# A minibinder against a Staphylococcus N-acetyltransferase

## The starting interface

The starting design is a 69-residue minibinder that lays two helices and a C-terminal loop against a Staphylococcus N-acetyltransferase. All structures and binding effects described here are predicted by computation rather than measured.

Target sequence: MSYSEHTIPDTENLKKLYASVGWWNYLSTDYDFQALIKNMDYVVTVWEDSELIGLIRALSDDCSVVFGQDILIKLQYQRQGIGRKLITMTLHRYKHVRQIILITDNSEKTNNFYRSLNMNKLENYNCNGFMILNNT

Starting binder sequence: SETPAQLIRRLTKEIEADRAVAAAKAAADPGNEDLNDIVEELREVIENGYNFLKTGKSKYLDGVNRPPG

This is the structural model for those sequences.
Amino acid sequence: MSYSEHTIPDTENLKKLYASVGWWNYLSTDYDFQALIKNMDYVVTVWEDSELIGLIRALSDDCSVVFGQDILIKLQYQRQGIGRKLITMTLHRYKHVRQIILITDNSEKTNNFYRSLNMNKLENYNCNGFMILNNT
Amino acid sequence: SETPAQLIRRLTKEIEADRAVAAAKAAADPGNEDLNDIVEELREVIENGYNFLKTGKSKYLDGVNRPPG
Repeated sequence: MSYSEHTIPDTENLKKLYASVGWWNYLSTDYDFQALIKNMDYVVTVWEDSELIGLIRALSDDCSVVFGQDILIKLQYQRQGIGRKLITMTLHRYKHVRQIILITDNSEKTNNFYRSLNMNKLENYNCNGFMILNNT
Repeated sequence: SETPAQLIRRLTKEIEADRAVAAAKAAADPGNEDLNDIVEELREVIENGYNFLKTGKSKYLDGVNRPPG
């Protein structure tokens, strides 16, 4: 199992990884997976031999904010500390940046996971998030 | 080239193969609740793939991260 901060995965591996978490809208619309990775400011990929098994991707101005766009790990490789390592690598890379933000599902398991990394819900800072979903 | 429906069906079948391997590991380690949970989560993702083919809807919202374990 290896981690890379400099690899752009092939499109087939990316499709398999995104399918593994049920994000079928990316797959159904002929989405540009190369652009998805190349336009990010920070990407870490996780490999078992030639298989892409996980990634984290983030956008940042490198001074005020980091937005964690996706964190994915194939289900059969979860529960092994990979997700925690991906996030801690990102937190370390951006230790000089004040705000590090991501969007998660609202489950107790997810809340406990991020709280264990000393992250807090936006409501603890008296603020909200807003989203619009465009159907294409 | 492969259509989106052909791709989704193919990748859902690959996840079925992944579940079969995980289920064999779970059977070999019957006290491991993490392996049992993984097998069930794979079943749910497979079901969602086939439902997406029928309805165009997924129960998983794109870009909303779930616990990476």

The binder's first helix rests Leu7, Ile8, Leu11 and Ile15 on the target's helical surface between Lys15 and Ser28. Its second helix covers target Leu75 and brings acidic side chains to target Arg79. In the loop, binder Asn65 hydrogen-bonds to the target backbone at Ile71 and Ile103, while binder Pro68 nestles against target Ile71 and Phe113.

Each candidate carries one or two binder mutations and is compared with its parent, the best design so far. Only an improvement replaces the parent.

## The helices and their polar edges

With I15M, predicted affinity stays near the parent's. In the first helix, Ile15 touches target Ala19 and Trp24, whereas methionine touches Ser20 and Trp24. The position seems to accept either hydrophobic shape.

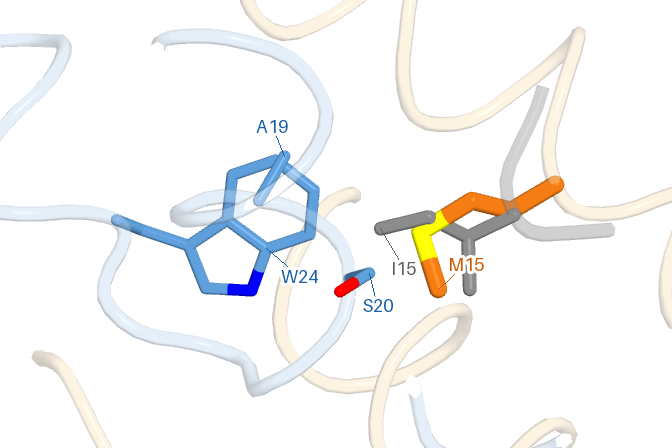
I15M beside target Ala19, Ser20 and Trp24, with the old side chain gray, the new one orange and target residues blue. Here and below, any dashes link polar atoms that lie close in one sampled model; the description keeps to bonds found in a majority of the models.

E14F with D18Y loosens the binder's predicted hold. Binder Tyr18 keeps the hydrogen bond to target Gln76, but Phe14 merely lies against target Lys16, where glutamate forms a salt bridge. Losing that charge pair may matter, although the pose also shifts and neither mutation is tested alone.

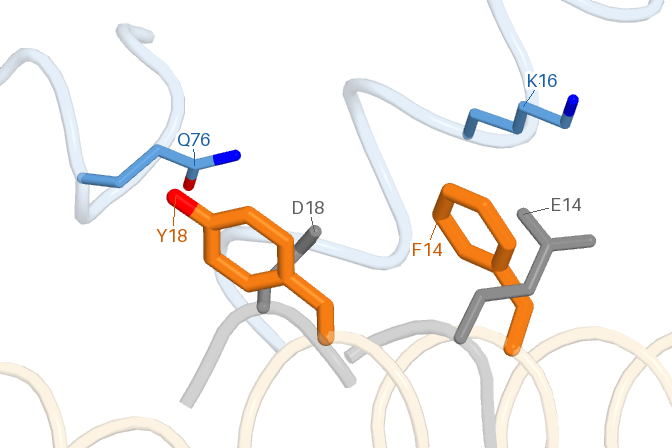
E14F and D18Y with target Lys16 and Gln76.

The D34E variant is expected to bind about as tightly as the parent. The longer acid in the second helix still touches target Arg79 but loses the salt bridge. Binder Asp37 and Glu41 also pair with that arginine, which may make one bridge dispensable.

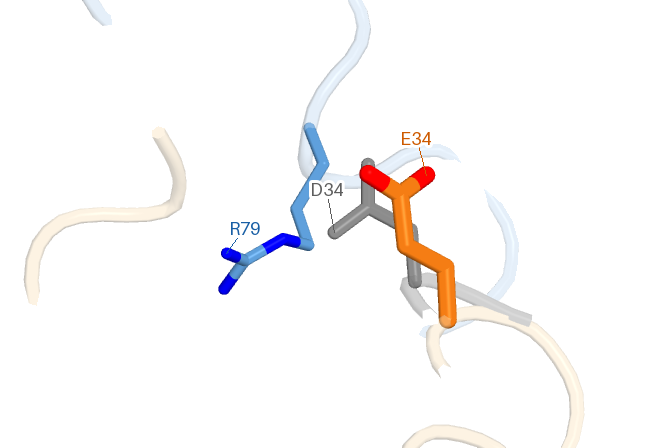
D34E with target Arg79.

## The loop and the second helix

G63L appears inconsequential for predicted binding. Glycine only grazes the target from the loop, while leucine reaches target Leu133. The added hydrophobic contact may be offset by losses in the second helix, including binder Glu41's salt bridge to target Lys109.

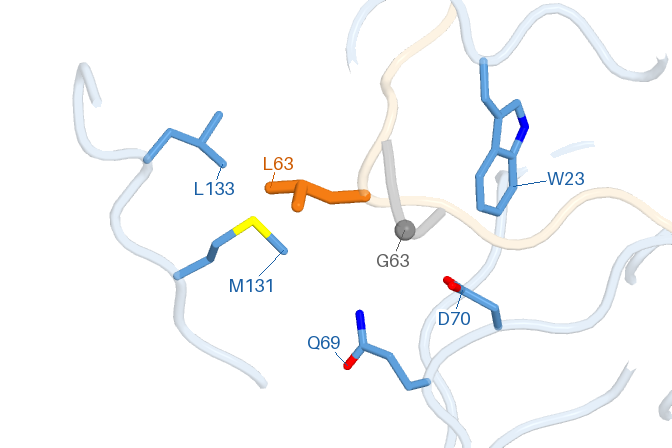
G63L with target Trp23, Gln69, Asp70, Met131 and Leu133.

The computed outcome for D62L with N65M is a wash. Binder residue 62 leaves target Asn25 and Tyr26 for Met131. Binder Met65 gives up asparagine's side-chain hydrogen bonds but settles among target Ile56, Ile71 and Leu102. Hydrophobic burial plausibly compensates for the lost polar bonds.

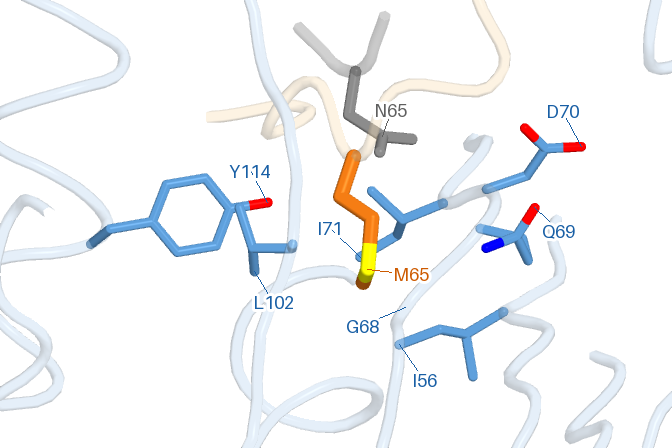
N65M among target Ile56, Gly68, Gln69, Asp70, Ile71, Leu102 and Tyr114.

The predicted affinity of the D34N and N48H variant comes out even. Binder Asn34 replaces the salt bridge to target Arg79 with a hydrogen bond, again suggesting that this bridge is optional. Further along the second helix, His48 leans on target Trp24 without evident benefit.

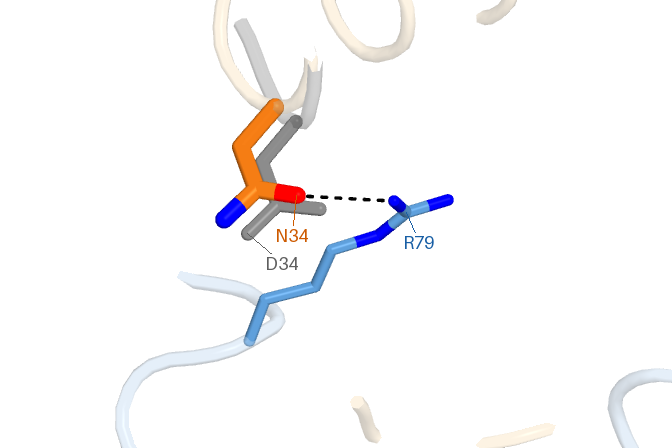
D34N with target Arg79.

With N48D and D62G, predicted affinity improves over the parent. Binder Asp48 accepts a hydrogen bond from target Trp24, which asparagine scarcely reaches. Binder Gly62 sheds aspartate's contacts with target Asn25 and Tyr26 and may let the loop settle more freely. Either change could be responsible, and both pass into the new parent.

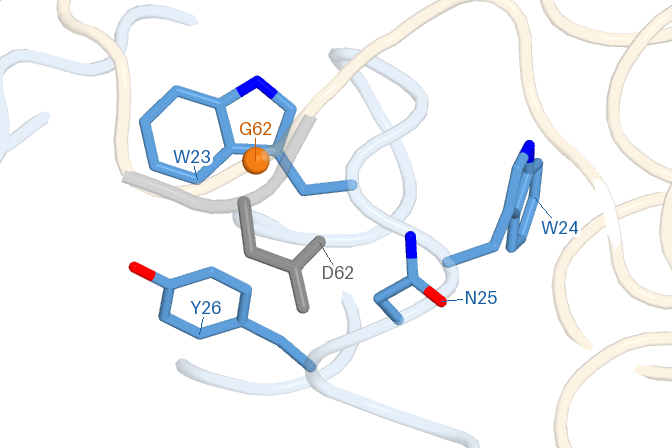
D62G with target Trp23, Trp24, Asn25 and Tyr26.

P67Y tightens the predicted hold. In the parent, this loop proline touches target Thr110 and Phe113. Tyrosine packs against target Arg79, Lys109 and Phe113, and its backbone hydrogen-bonds to Gln78 and Thr110. A broad ring suits the long stems of arginine and lysine, and replacing proline frees a backbone NH. Both effects may contribute, and this candidate becomes the parent.

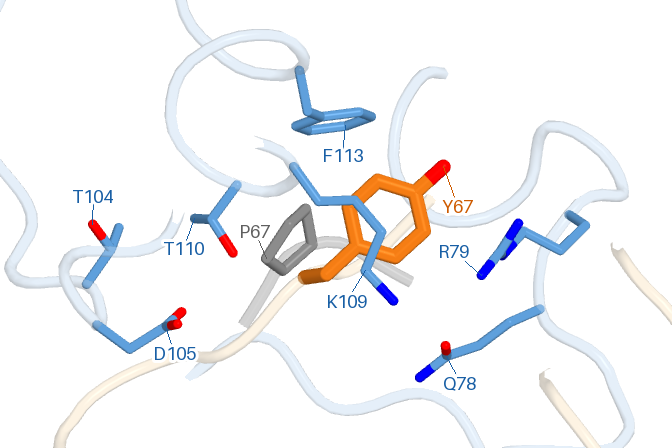
P67Y with target Gln78, Arg79, Lys109, Thr110 and Phe113.

The variant carrying L11N and N65D is predicted to bind less tightly than the parent. Binder Asn11 loses leucine's contacts with target Lys15 and Lys16, while Asp65 loses the hydrogen bonds to the target backbone and hardly engages at all. Aspartate cannot donate as asparagine does or bury itself like methionine, and target Asp70 may repel it. The polar residue at 11 may share the cost.

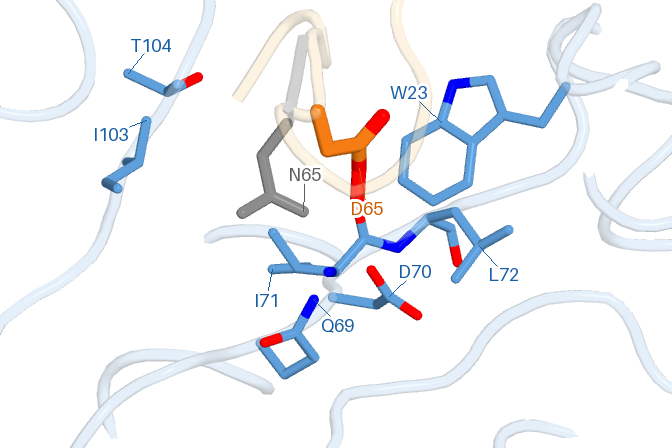
N65D with target Gln69, Asp70, Ile71, Ile103 and Thr104.

## The helical faces around target Leu75 and Lys15

L42I appears neutral for predicted binding. Both isomers rest on target Leu75 from the second helix. Nearby, binder Val45 gains contact with target Val21 and Gly22, but to no clear advantage, and the parent is unchanged.

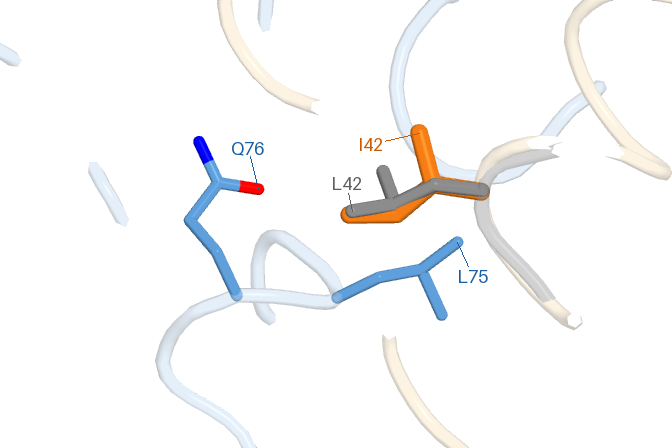
L42I with target Leu75 and Gln76.

The computed outcome for E41L with Y60K is a loss. Binder Leu41 still touches target Leu75 but cannot form glutamate's salt bridges to Arg79 and Lys109. Binder Lys60, like tyrosine, lies against target Gly22, and the bond from binder Asp48 to target Trp24 disappears. Removing an acid and adding a base may suit this partly basic surface poorly, though the effects cannot be separated.

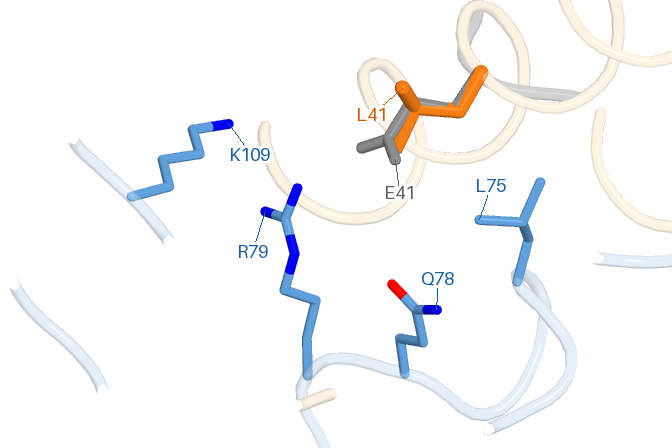
E41L with target Leu75, Gln78, Arg79 and Lys109.

The predicted affinity of the R19Y and L42I variant comes out ahead. Binder Ile42 stays on target Leu75, and binder Gly69 gains a backbone hydrogen bond with target Gly81. Since L42I alone is neutral, the gain seems to need Tyr19 in the first helix. Yet neither arginine nor tyrosine there contacts the target steadily, so direct contacts do not explain it. Both mutations are carried forward.

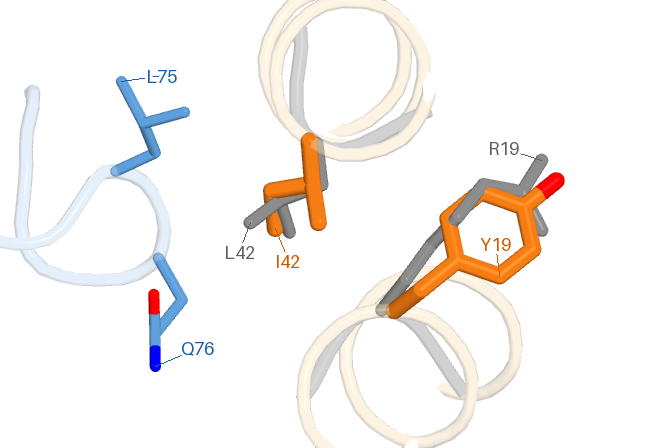
R19Y and L42I, with target Leu75 and Gln76.

With E14L and V45L, predicted affinity falls below the parent's. Binder Leu14 forfeits the salt bridge to target Lys16, although it also removes a like charge near target Glu12. Binder Leu45 keeps target Trp24 but trades Val21 and Gly22 for Ser20 and Leu75. As with E14F, the missing bridge is a suspect, but so is the extra bulk at 45.

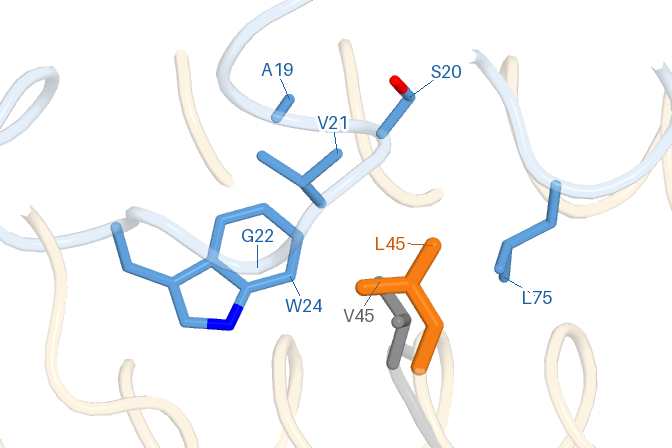
V45L with target Ala19, Ser20, Val21, Gly22, Trp24 and Leu75.

L7I leaves the predicted hold much as it is. Near the start of the first helix, isoleucine keeps leucine's contact with target Lys15 but not with Leu27, while binder Pro4 picks up target Asp30. This edge seems tolerant of a small change in shape.

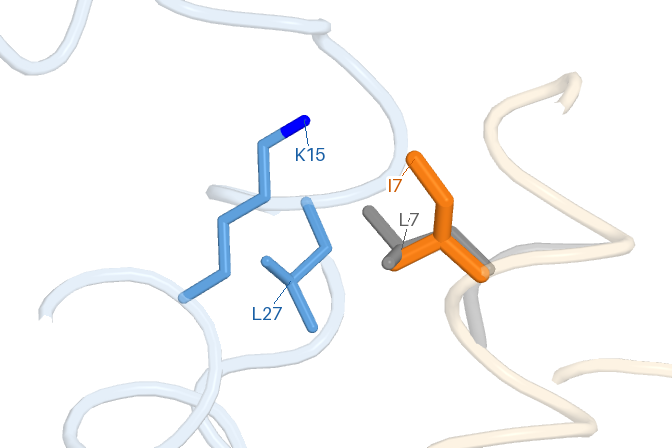
L7I with target Lys15 and Leu27.

## The loop near target Phe113

The variant carrying G62D and Y67P, both returns to starting residues, is expected to bind less tightly than the parent. Binder Asp62 gains a hydrogen bond to target Asn25, but Pro67 loses the contact with target Arg79 and the backbone bonds to Gln78 and Thr110. This agrees with the benefit of P67Y alone, while leaving the role of position 62 unresolved.

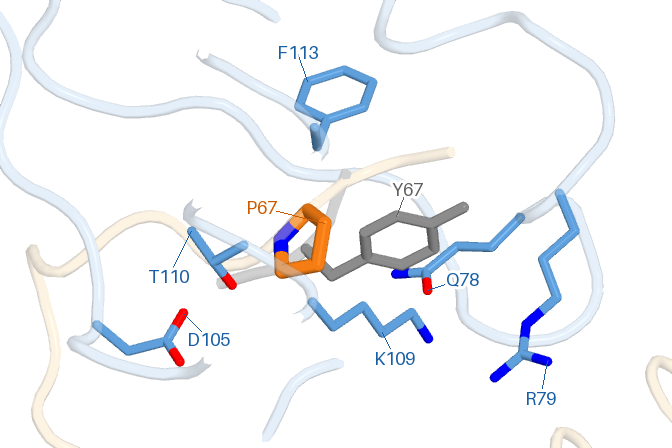
Y67P with target Gln78, Arg79, Lys109, Thr110 and Phe113.

G63L with P68F appears detrimental to predicted binding. Binder Leu63 reaches target Leu133 but loses the backbone bond that glycine makes to Tyr26 in this parent. Binder Phe68 abandons proline's site among target Ile71, Phe113 and Tyr114 for Lys109. Because G63L is neutral in the starting design, a poor fit of phenylalanine is the likelier cause, though that comparison involves a different parent.

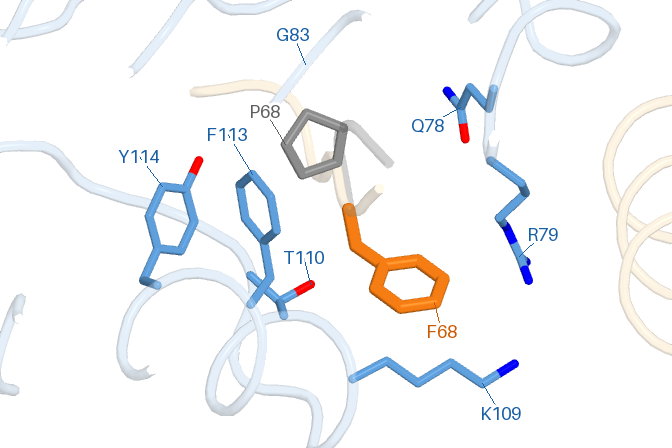
P68F with target Lys109, Thr110, Phe113 and Tyr114.

The computed outcome for G49K with R66W is a large loss. In the second helix, Lys49 presses on target Trp24, which glycine only brushes. In the loop, Trp66 moves onto target Ile71, losing arginine's hydrogen bond to the Val21 backbone and its contact with Asp105. Crowding at 49, loss of the polar link at 66, or both could account for the drop.

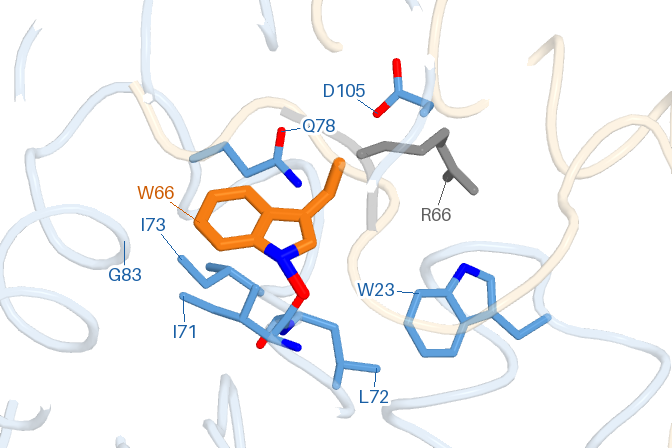
R66W with target Trp23, Ile71, Ile73, Gln78 and Asp105.

## What the target favors

The best design combines R19Y, L42I, N48D, D62G and P67Y. Its modelled interface is confident, and it is predicted to bind far better than the starting design.

Final binder sequence: SETPAQLIRRLTKEIEADYAVAAAKAAADPGNEDLNDIVEEIREVIEDGYNFLKTGKSKYLGGVNRYPG

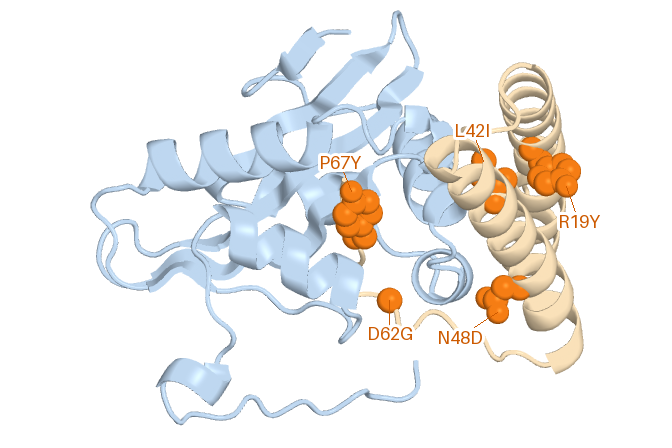
The final complex, with the target pale blue, the binder pale orange and side chains that differ from the start as orange spheres.

On the binder's helices, the predictions favor medium-sized hydrophobic residues at 7, 11, 15 and 42, where conservative swaps at 7, 15 and 42 change little. They favor keeping Glu14 opposite target Lys16, Glu41 near target Lys109, and Asp48 and small residues at 45 and 49 beside target Trp24. Position 34 can do without its salt bridge, and Tyr19 seems to help indirectly.

In the binder's loop, the best-supported preference is tyrosine over proline at 67, against target Arg79, Lys109 and Phe113. Around it, the predictions favor Gly62, a neutral residue at 65 that can hydrogen-bond or bury itself, arginine at 66 and compact proline at 68. They argue against a negative charge at 65, large aromatics at 66 or 68, and hydrophobic replacements for the acids at 14 and 41. These cautions all come from paired mutations, so each remains an inference.